# Side-chain swaps in a nanobody against a Streptomyces crystallin-domain protein

The target, a killer toxin-like beta/gamma crystallin domain-containing protein from Streptomyces sp. DSM 15324: MNVVAAAAVGIALATATQASAINYVDPSQCLSRDDLLMITHHGGGSPSNISCLANAGSLSGITIQQVNQVRTGNNVVQIWWSDGTSQIHQRWSTYNYNNRTITGITIR

The starting binder, a 125-residue nanobody: EVQLVESGGGLVQPGGSLRLSCAASGVTFSPYVMGWFRQAPGKGREFVATHKIVGTSYRTNYADSVKGRFTISRDNAGNSVYLQMNSLRAEDTAVYYCLFERPSPSNPYVWEVYWGQGTQVTVSS

Predicted starting complex, target first:
């Protein structure tokens, strides 16, 4: 099952880490399963704006704007925000936000 | 102005067949992913099938409940998707929604998901 090539920001983390496993997958996987990390962006309806991620690892140096909801599925997820803070998001939980910007994600 | 136009729904007896069609317009290239979800009364939207273009080939995926009975395919141009539904059962009764997925042109980390308006399939004796 191919991951659609998202524009991967070069990650300068320690080499040979689990960072190579975290990846974007098509939104239909998040829409058909509830165990993946789903990030929903401004607006509902058509189109729906979704970032769908799977597997443990870290992404840094990214910019994901207009974040309104984080649904963790079966993942503990640390998210870094553009204001320099971070939060740990627990499994099987939904967190609502008002147009925040993500700069890093770790799926543990 | 992406638009999805669905057709082919209707009333059919158990054991019968229907073929759903969905055409995407307003696109500049074939969508990488097209598919079908369905929604029965009082229930959430349920995955049915996807067709994903991978290089010069493709991959399909099906919900377990329809595997072996439904076949998703795409036309040669790649802008239309079809769902051949055979051996229909009462539990297949639902509004069937076509979907199309593309990367957002303004944000490479975000995917846009477009939905059709739905076509009713009713399986009833």
């Amino acid at each position: 099952m191919n991951v659609v090539a998202a524009a991967a920001v070069g990650i300068a983390l320690a080499t040979a880490t689990q960072a190579s496993a975290i990846n974007y997958v098509d939104p239909s996987q998040c829409l058909s399963r509830d165990d993946l990390l789903m990030i929903t962006h401004h607006g509902g309806g058509s189109p729906s704006n979704i970032s769908c991620l799977a597997n443990a690892g870290s992404l840094s140096g990214i910019t994901i704007q207009q974040v309104n909801q984080v649904r963790t599925g079966n993942n503990v997820v640390q998210i870094w925000w553009s204001d320099g803070t971070s939060q740990i998001h627990q499994r099987w939980s939904t967190y609502n936000y008002n147009n925040r910007t993500i700069t890093g994600i770790t799926i543990r | 102005e992406v638009q999805l136009v669905e057709s082919g729904g209707g009333l059919v007896q158990p054991g019968g067949s229907l073929r759903l069609s969905c055409a995407a317009s307003g696109v500049t290239f074939s969508p990488y992913v097209m598919g079908w979800f369905r929604q029965a009364p009082g229930k959430g939207r349920e995955f049915v099938a996807t067709h994903k273009i991978v290089g010069t080939s493709y991959r399909t995926n099906y919900a377990d409940s329809v595997k072996g009975r439904f076949t998703i395919s795409r036309d040669n141009a790649g802008n239309s998707v079809y769902l051949q539904m055979n051996s229909l059962r009462a539990e297949d009764t639902a509004v069937y929604y076509c979907l199309f997925e593309r990367p957002s042109p303004s944000n490479p980390y975000v995917w846009e998901v477009y939905w059709g308006q739905g076509t009713q399939v009713t399986v009833s004796s």

Numbering is sequential along each chain, with no antibody scheme. The site includes the target's Asp26, a helical stretch from Pro27 to Ser32, and a strand from Ser48 to Ser51. The binder's CDR3 lies along that strand, making backbone hydrogen bonds through Tyr109, Trp111 and Val113. Its framework residues Phe37, Phe47 and Trp115 cover the target's Leu31 and Ser32.

All structures and binding effects here are computed, not measured.

## Trial 1: Y109V, V110I, E112N

The binder's Tyr109 starts against the target's Tyr24, Ile62 and Ile64, with Val110 against His41 and Asn49, and Glu112 against Pro47. The model suggests that these swaps leave affinity much higher than before, and the variant becomes the running best.

Val109 keeps the contact with the target's Tyr24 and the backbone hydrogen bond to Ser51. Ile110 rests on His41, and Asn112 gains a hydrogen bond to the target's Asn49. Beta-branched residues suit an extended strand and amides pair well, so either could help, but no swap can be credited alone.

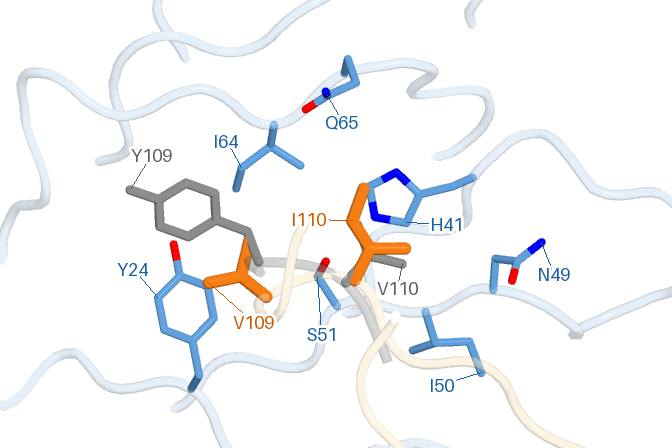
Y109V and V110I near the target's Tyr24, His41 and Ser51, with old side chains gray, new ones orange and target residues blue. The close-ups each come from a single predicted structure, whose polar contacts are dashed; some don't hold up in repeat predictions, and the text doesn't count them.

## Trial 2: V33A, V109Y, I110V

The binder's Val33 touches the target's Asp26, while Val109 and Ile110 meet Tyr24 and His41. With these swaps in place, the target is predicted to be engaged far worse than by the running best.

The model cannot place this variant reliably. Two swaps restore starting residues, which may undo the earlier gain, but the smaller Ala33 could also leave a gap beside Asp26.

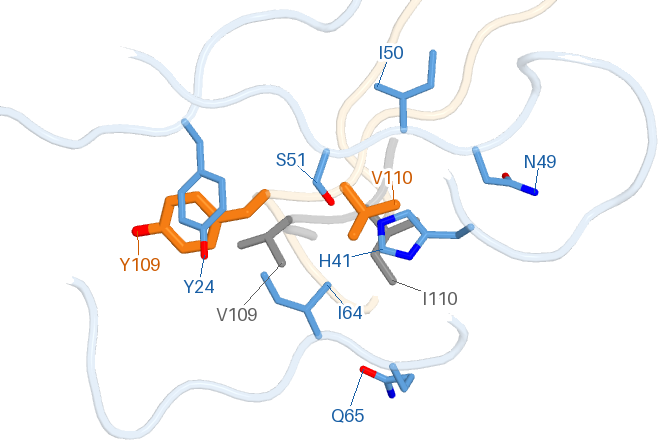
V109Y and I110V laid onto the earlier pose, near the target's Tyr24, His41 and Ile64.

## Trial 3: K52I

The binder's Lys52, in CDR2, forms a salt bridge with the target's Asp26. Looking at K52I, the computed binding verdict is strongly unfavorable.

No dependable pose emerges. Isoleucine cannot offset the aspartate's charge, and the binder's own Glu101 sits close by, so the lysine probably also eases repulsion between the two acids.

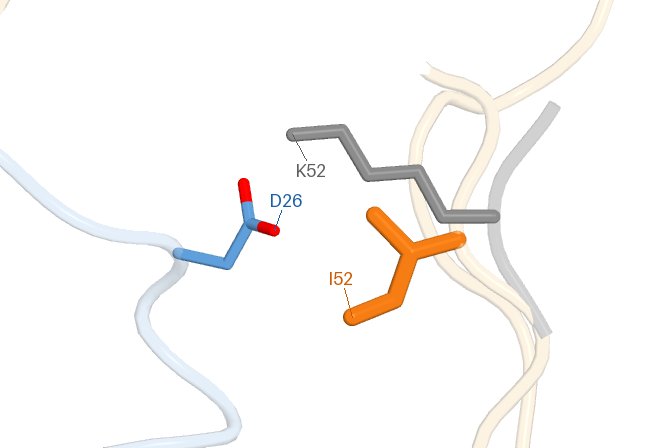
K52I laid onto the earlier pose, beside the target's Asp26.

## Trial 4: V109Y, I110S, V113L

The binder's Val109 and Ile110 touch the target's Tyr24 and His41. Val113 lies against Pro27 and shares a backbone hydrogen bond with Ser48. The predicted effect of this trio on binding is a large impairment.

The binding geometry becomes uncertain. All three swaps remove a beta-branched side chain, which may loosen the CDR3 strand, and serine offers little surface to His41.

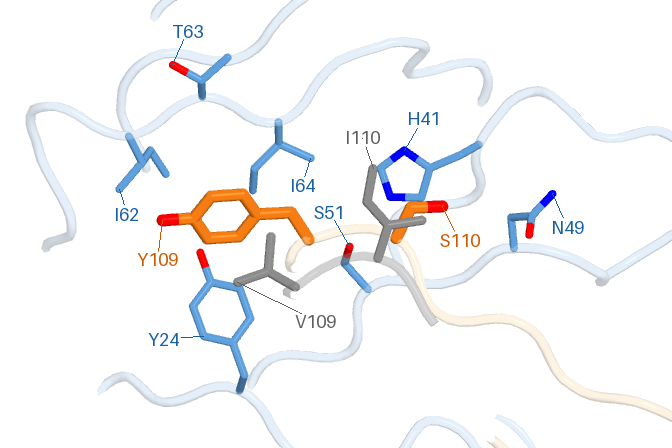
V109Y and I110S laid onto the earlier pose, near the target's Tyr24, His41 and Ile64.

## Trial 5: E101N, N107L, N112L

In the running best, Glu101 touches the target's Pro27 and hydrogen-bonds to the Ser28 backbone. Asn107 bonds to the target's Gln65 and Thr63 backbone, and Asn112 to Asn49. This variant is predicted to be a much poorer binder.

Its position on the target is unresolved. Leucine side chains cannot make the asparagines' hydrogen bonds, which may outweigh any relief from removing a negative charge near Asp26.

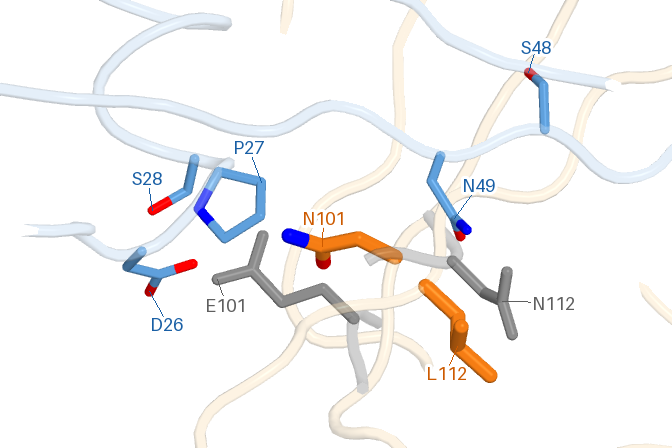
E101N and N112L with the target's Asp26, Ser28 and Asn49.

## Trial 6: V109T, W111V, N112G

The binder's Trp111 rests on the target's Pro27 and pairs backbones with Ile50. Its neighbors Val109 and Asn112 contact the target's Tyr24 and Asn49. The model suggests that these swaps leave affinity far lower than before.

It finds no convincing arrangement. Losing the large ring is a plausible cause, though glycine also makes the strand floppier and threonine adds polarity beside Tyr24.

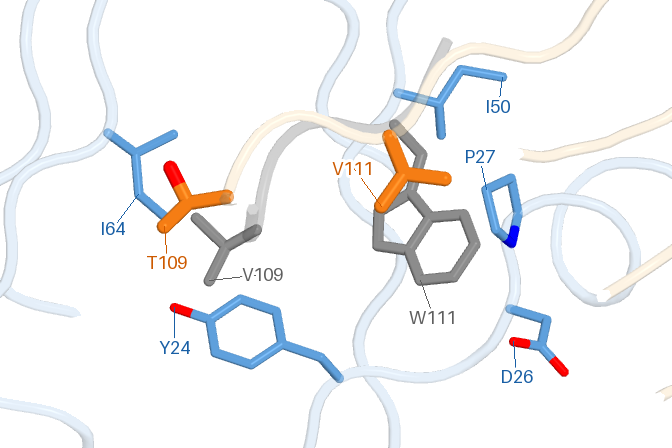
W111V and V109T laid onto the earlier pose, near the target's Tyr24, Pro27 and Ile50.

## Trial 7: W111E

Here only the binder's Trp111 changes, the residue that meets the target's Pro27 and Ile50. With W111E in place, predicted engagement is far worse than for the running best.

The complex is no longer well defined. Glutamate could in principle keep the backbone bond, so the side chain seems to matter: a broad ring against proline gives way to an acid near the target's Asp26.

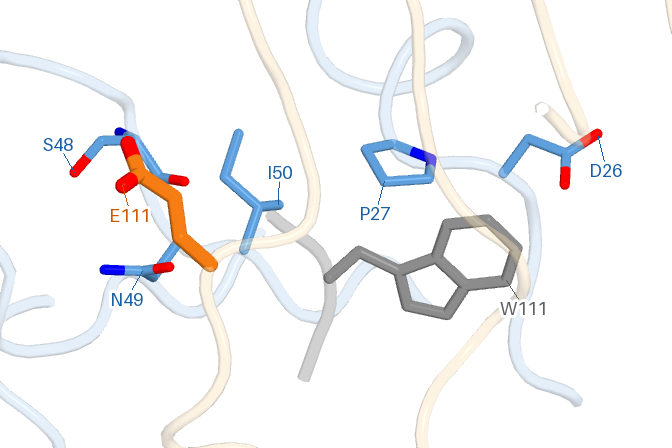
W111E laid onto the earlier pose, near the target's Asp26, Pro27 and Ile50.

## Trial 8: T50S, L99Y, N112S

The binder's Thr50 grazes the target's Ser28, and Leu99 brushes Ser28 and Leu31. Asn112 bonds to the target's Asn49. For this set, the modelled binding verdict is heavily unfavorable.

No trustworthy pose comes out. Tyrosine may crowd the target's helix, or serine may be too short to reach Asn49.

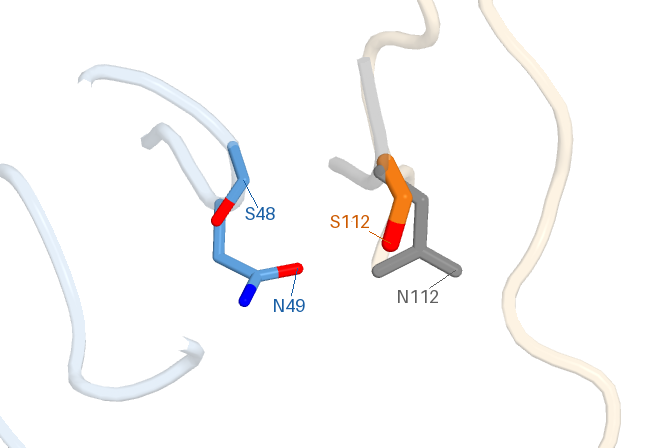
N112S laid onto the earlier pose, beside the target's Ser48 and Asn49.

## Trial 9: I110W, N112S, V113I

The binder's Ile110, Asn112 and Val113 contact the target's His41, Asn49 and Pro27, respectively. These swaps come out as a probable large loss of affinity.

The model does not settle on a binding mode. Tryptophan may be too bulky beside His41, but N112S is shared with the previous trial and could contribute to both results.

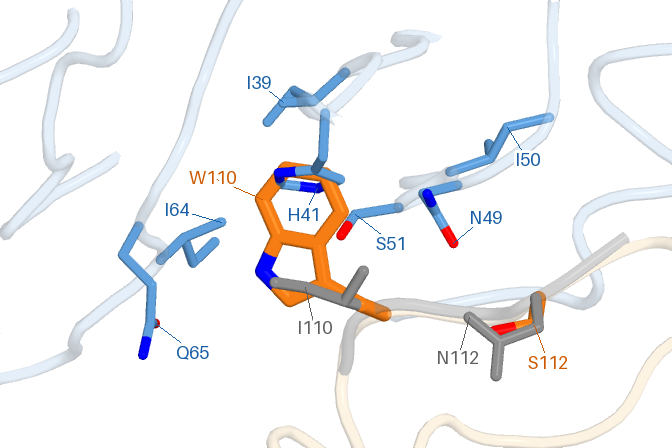
I110W and N112S laid onto the earlier pose, near the target's His41, Asn49 and Ile64.

## Trial 10: L99E, N107G, N112R

The binder's Leu99 lightly contacts the target's helix, Asn107 bonds to Thr63 and Gln65, and Asn112 bonds to Asn49. The computed verdict on this variant is a severely impaired binder.

It adopts a different pose, in which none of the new residues holds a consistent contact with the target. Losing both asparagines' bonds while adding two charges may make the original fit untenable.

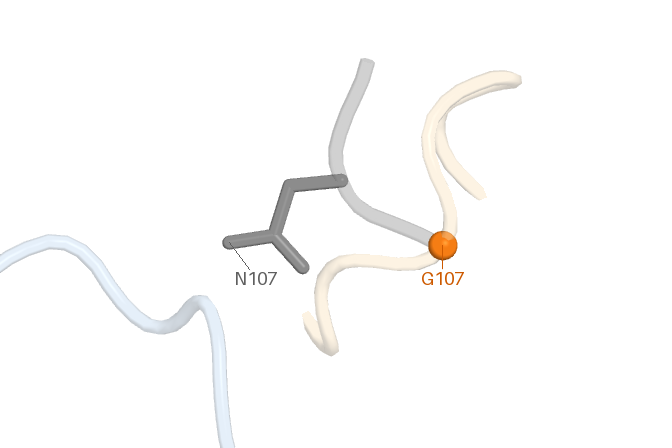
N107G, with the old binder laid onto the new pose and no target residue close enough to draw.

## Trial 11: Y32P

The binder's Tyr32, in CDR1, has no lasting contact with the target. The model suggests that Y32P leaves affinity higher than before, so it joins the running best.

Pro32 makes no persistent contact either, but the binder's Trp111 now also touches the target's Asp26. Proline may stiffen CDR1 next to Val33, although the contacts do not establish a cause.

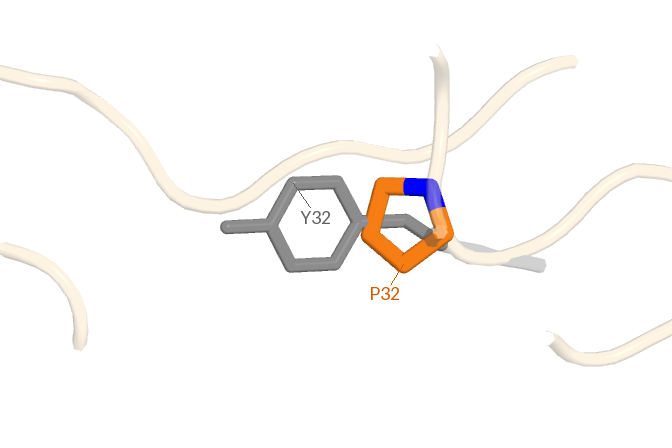
Y32P, with no target residue close enough to draw.

## Trial 12: K52D

The binder's Lys52 still forms its salt bridge with the target's Asp26. With K52D in place, the target is expected to be engaged far worse than by the running best.

The placement is unreliable. Aspartate adds a third acid near the target's Asp26 and the binder's Glu101. Since neutral isoleucine also fares badly, losing the positive charge is the likely common cause.

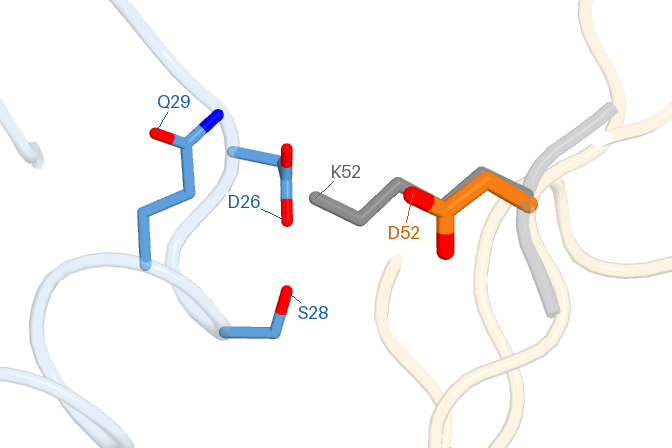
K52D laid onto the earlier pose, near the target's Asp26, Ser28 and Gln29.

## Trial 13: N112T, V113L, Y114D

The binder's Asn112 and Tyr114 both touch the target's Pro47, with Asn112 also bonded to Asn49. Val113 meets Pro27 and Ser48. Looking at these swaps, the predicted binding verdict is strongly unfavorable.

The model is unsure where the binder sits. Losing the amide, reshaping residue 113 and trading a ring for an acid could each disturb this end of CDR3.

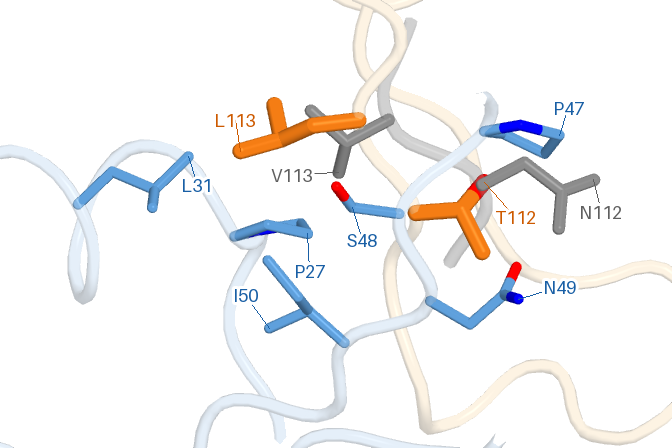
V113L and N112T laid onto the earlier pose, near the target's Pro27, Pro47 and Asn49.

## Trial 14: W111L

The binder's Trp111 now spans the target's Asp26 and Pro27 while pairing backbones with Ile50. The predicted effect of W111L on binding is a major impairment.

No clear pose survives. Leucine is hydrophobic and uncharged, so taken with W111E, this suggests the position needs tryptophan's size or flat ring.

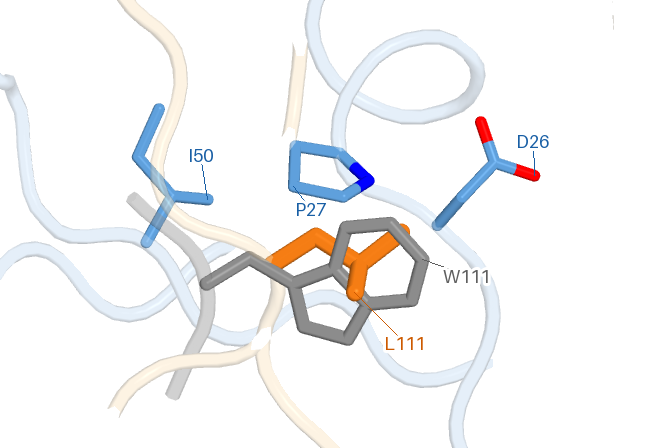
W111L laid onto the earlier pose, near the target's Asp26, Pro27 and Ile50.

## Trial 15: Y114R

The binder's Tyr114 lies against the target's Pro47. The Y114R variant is modelled as a far weaker binder.

Its docking is uncertain. Aromatic rings stack well on proline, and a flexible, charged arginine probably replaces that surface poorly.

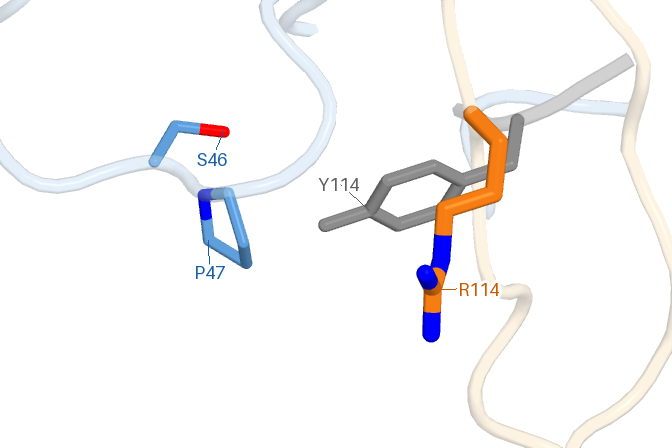
Y114R beside the target's Ser46 and Pro47.

## Trial 16: I110L, W111H, Y114V

In the running best, Ile110 touches the target's His41, Asn49 and Ile64, Trp111 covers Asp26 and Pro27, and Tyr114 meets Pro47. The model suggests that these swaps leave affinity much lower than before.

It offers no reliable complex. Shrinking both aromatics fits the single-swap losses at 111 and 114, so little can be concluded about Leu110.

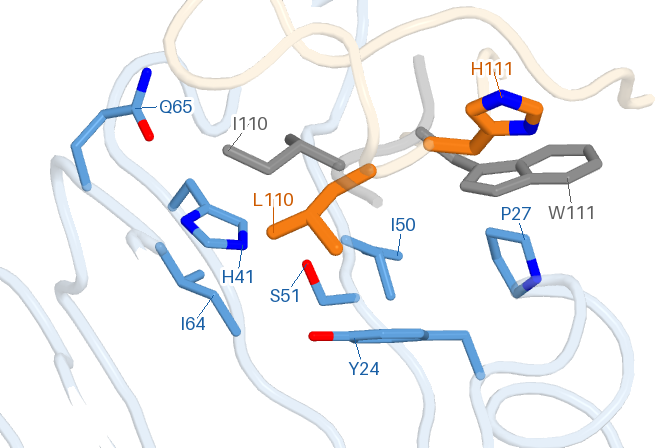
W111H and I110L laid onto the earlier pose, near the target's Pro27, His41 and Ile64.

## The overall best design

The design from trial 11 carries Y32P, Y109V, V110I and E112N. It is predicted to bind far better than the start, and the model is confident in its interface.

Its sequence: EVQLVESGGGLVQPGGSLRLSCAASGVTFSPPVMGWFRQAPGKGREFVATHKIVGTSYRTNYADSVKGRFTISRDNAGNSVYLQMNSLRAEDTAVYYCLFERPSPSNPVIWNVYWGQGTQVTVSS

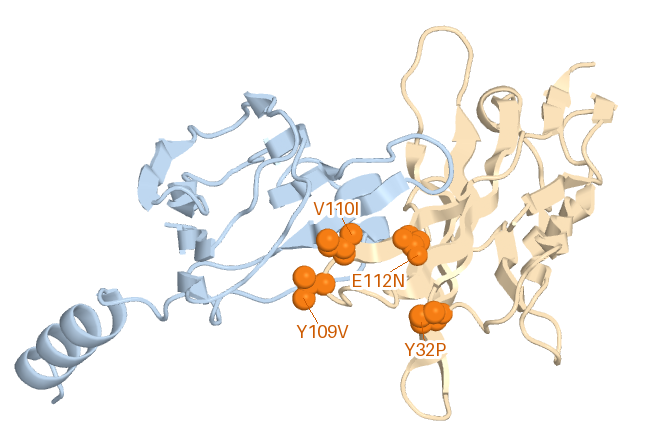
The final complex, with the target pale blue, the binder pale orange and side chains that differ from the start as orange spheres.

## What this target wants from a binder

The predictions favor an extended CDR3 whose residues 109, 111 and 113 make backbone hydrogen bonds to the target's Ser51, Ile50 and Ser48. Single swaps give the firmest side-chain evidence: a positive lysine at binder position 52 for Asp26, tryptophan at 111 over Asp26 and Pro27, and tyrosine at 114 against Pro47. Proline at binder position 32 appears to help indirectly.

Grouped swaps point more tentatively to beta-branched hydrophobic residues at binder positions 109, 110 and 113, and to asparagines at 107 and 112 for hydrogen bonding. The framework contacts with the target's Leu31 and Ser32 remain untested.

The predictions argue against removing the positive charge at 52, placing new acids near the target's Asp26, or giving up the large rings at 111 and 114.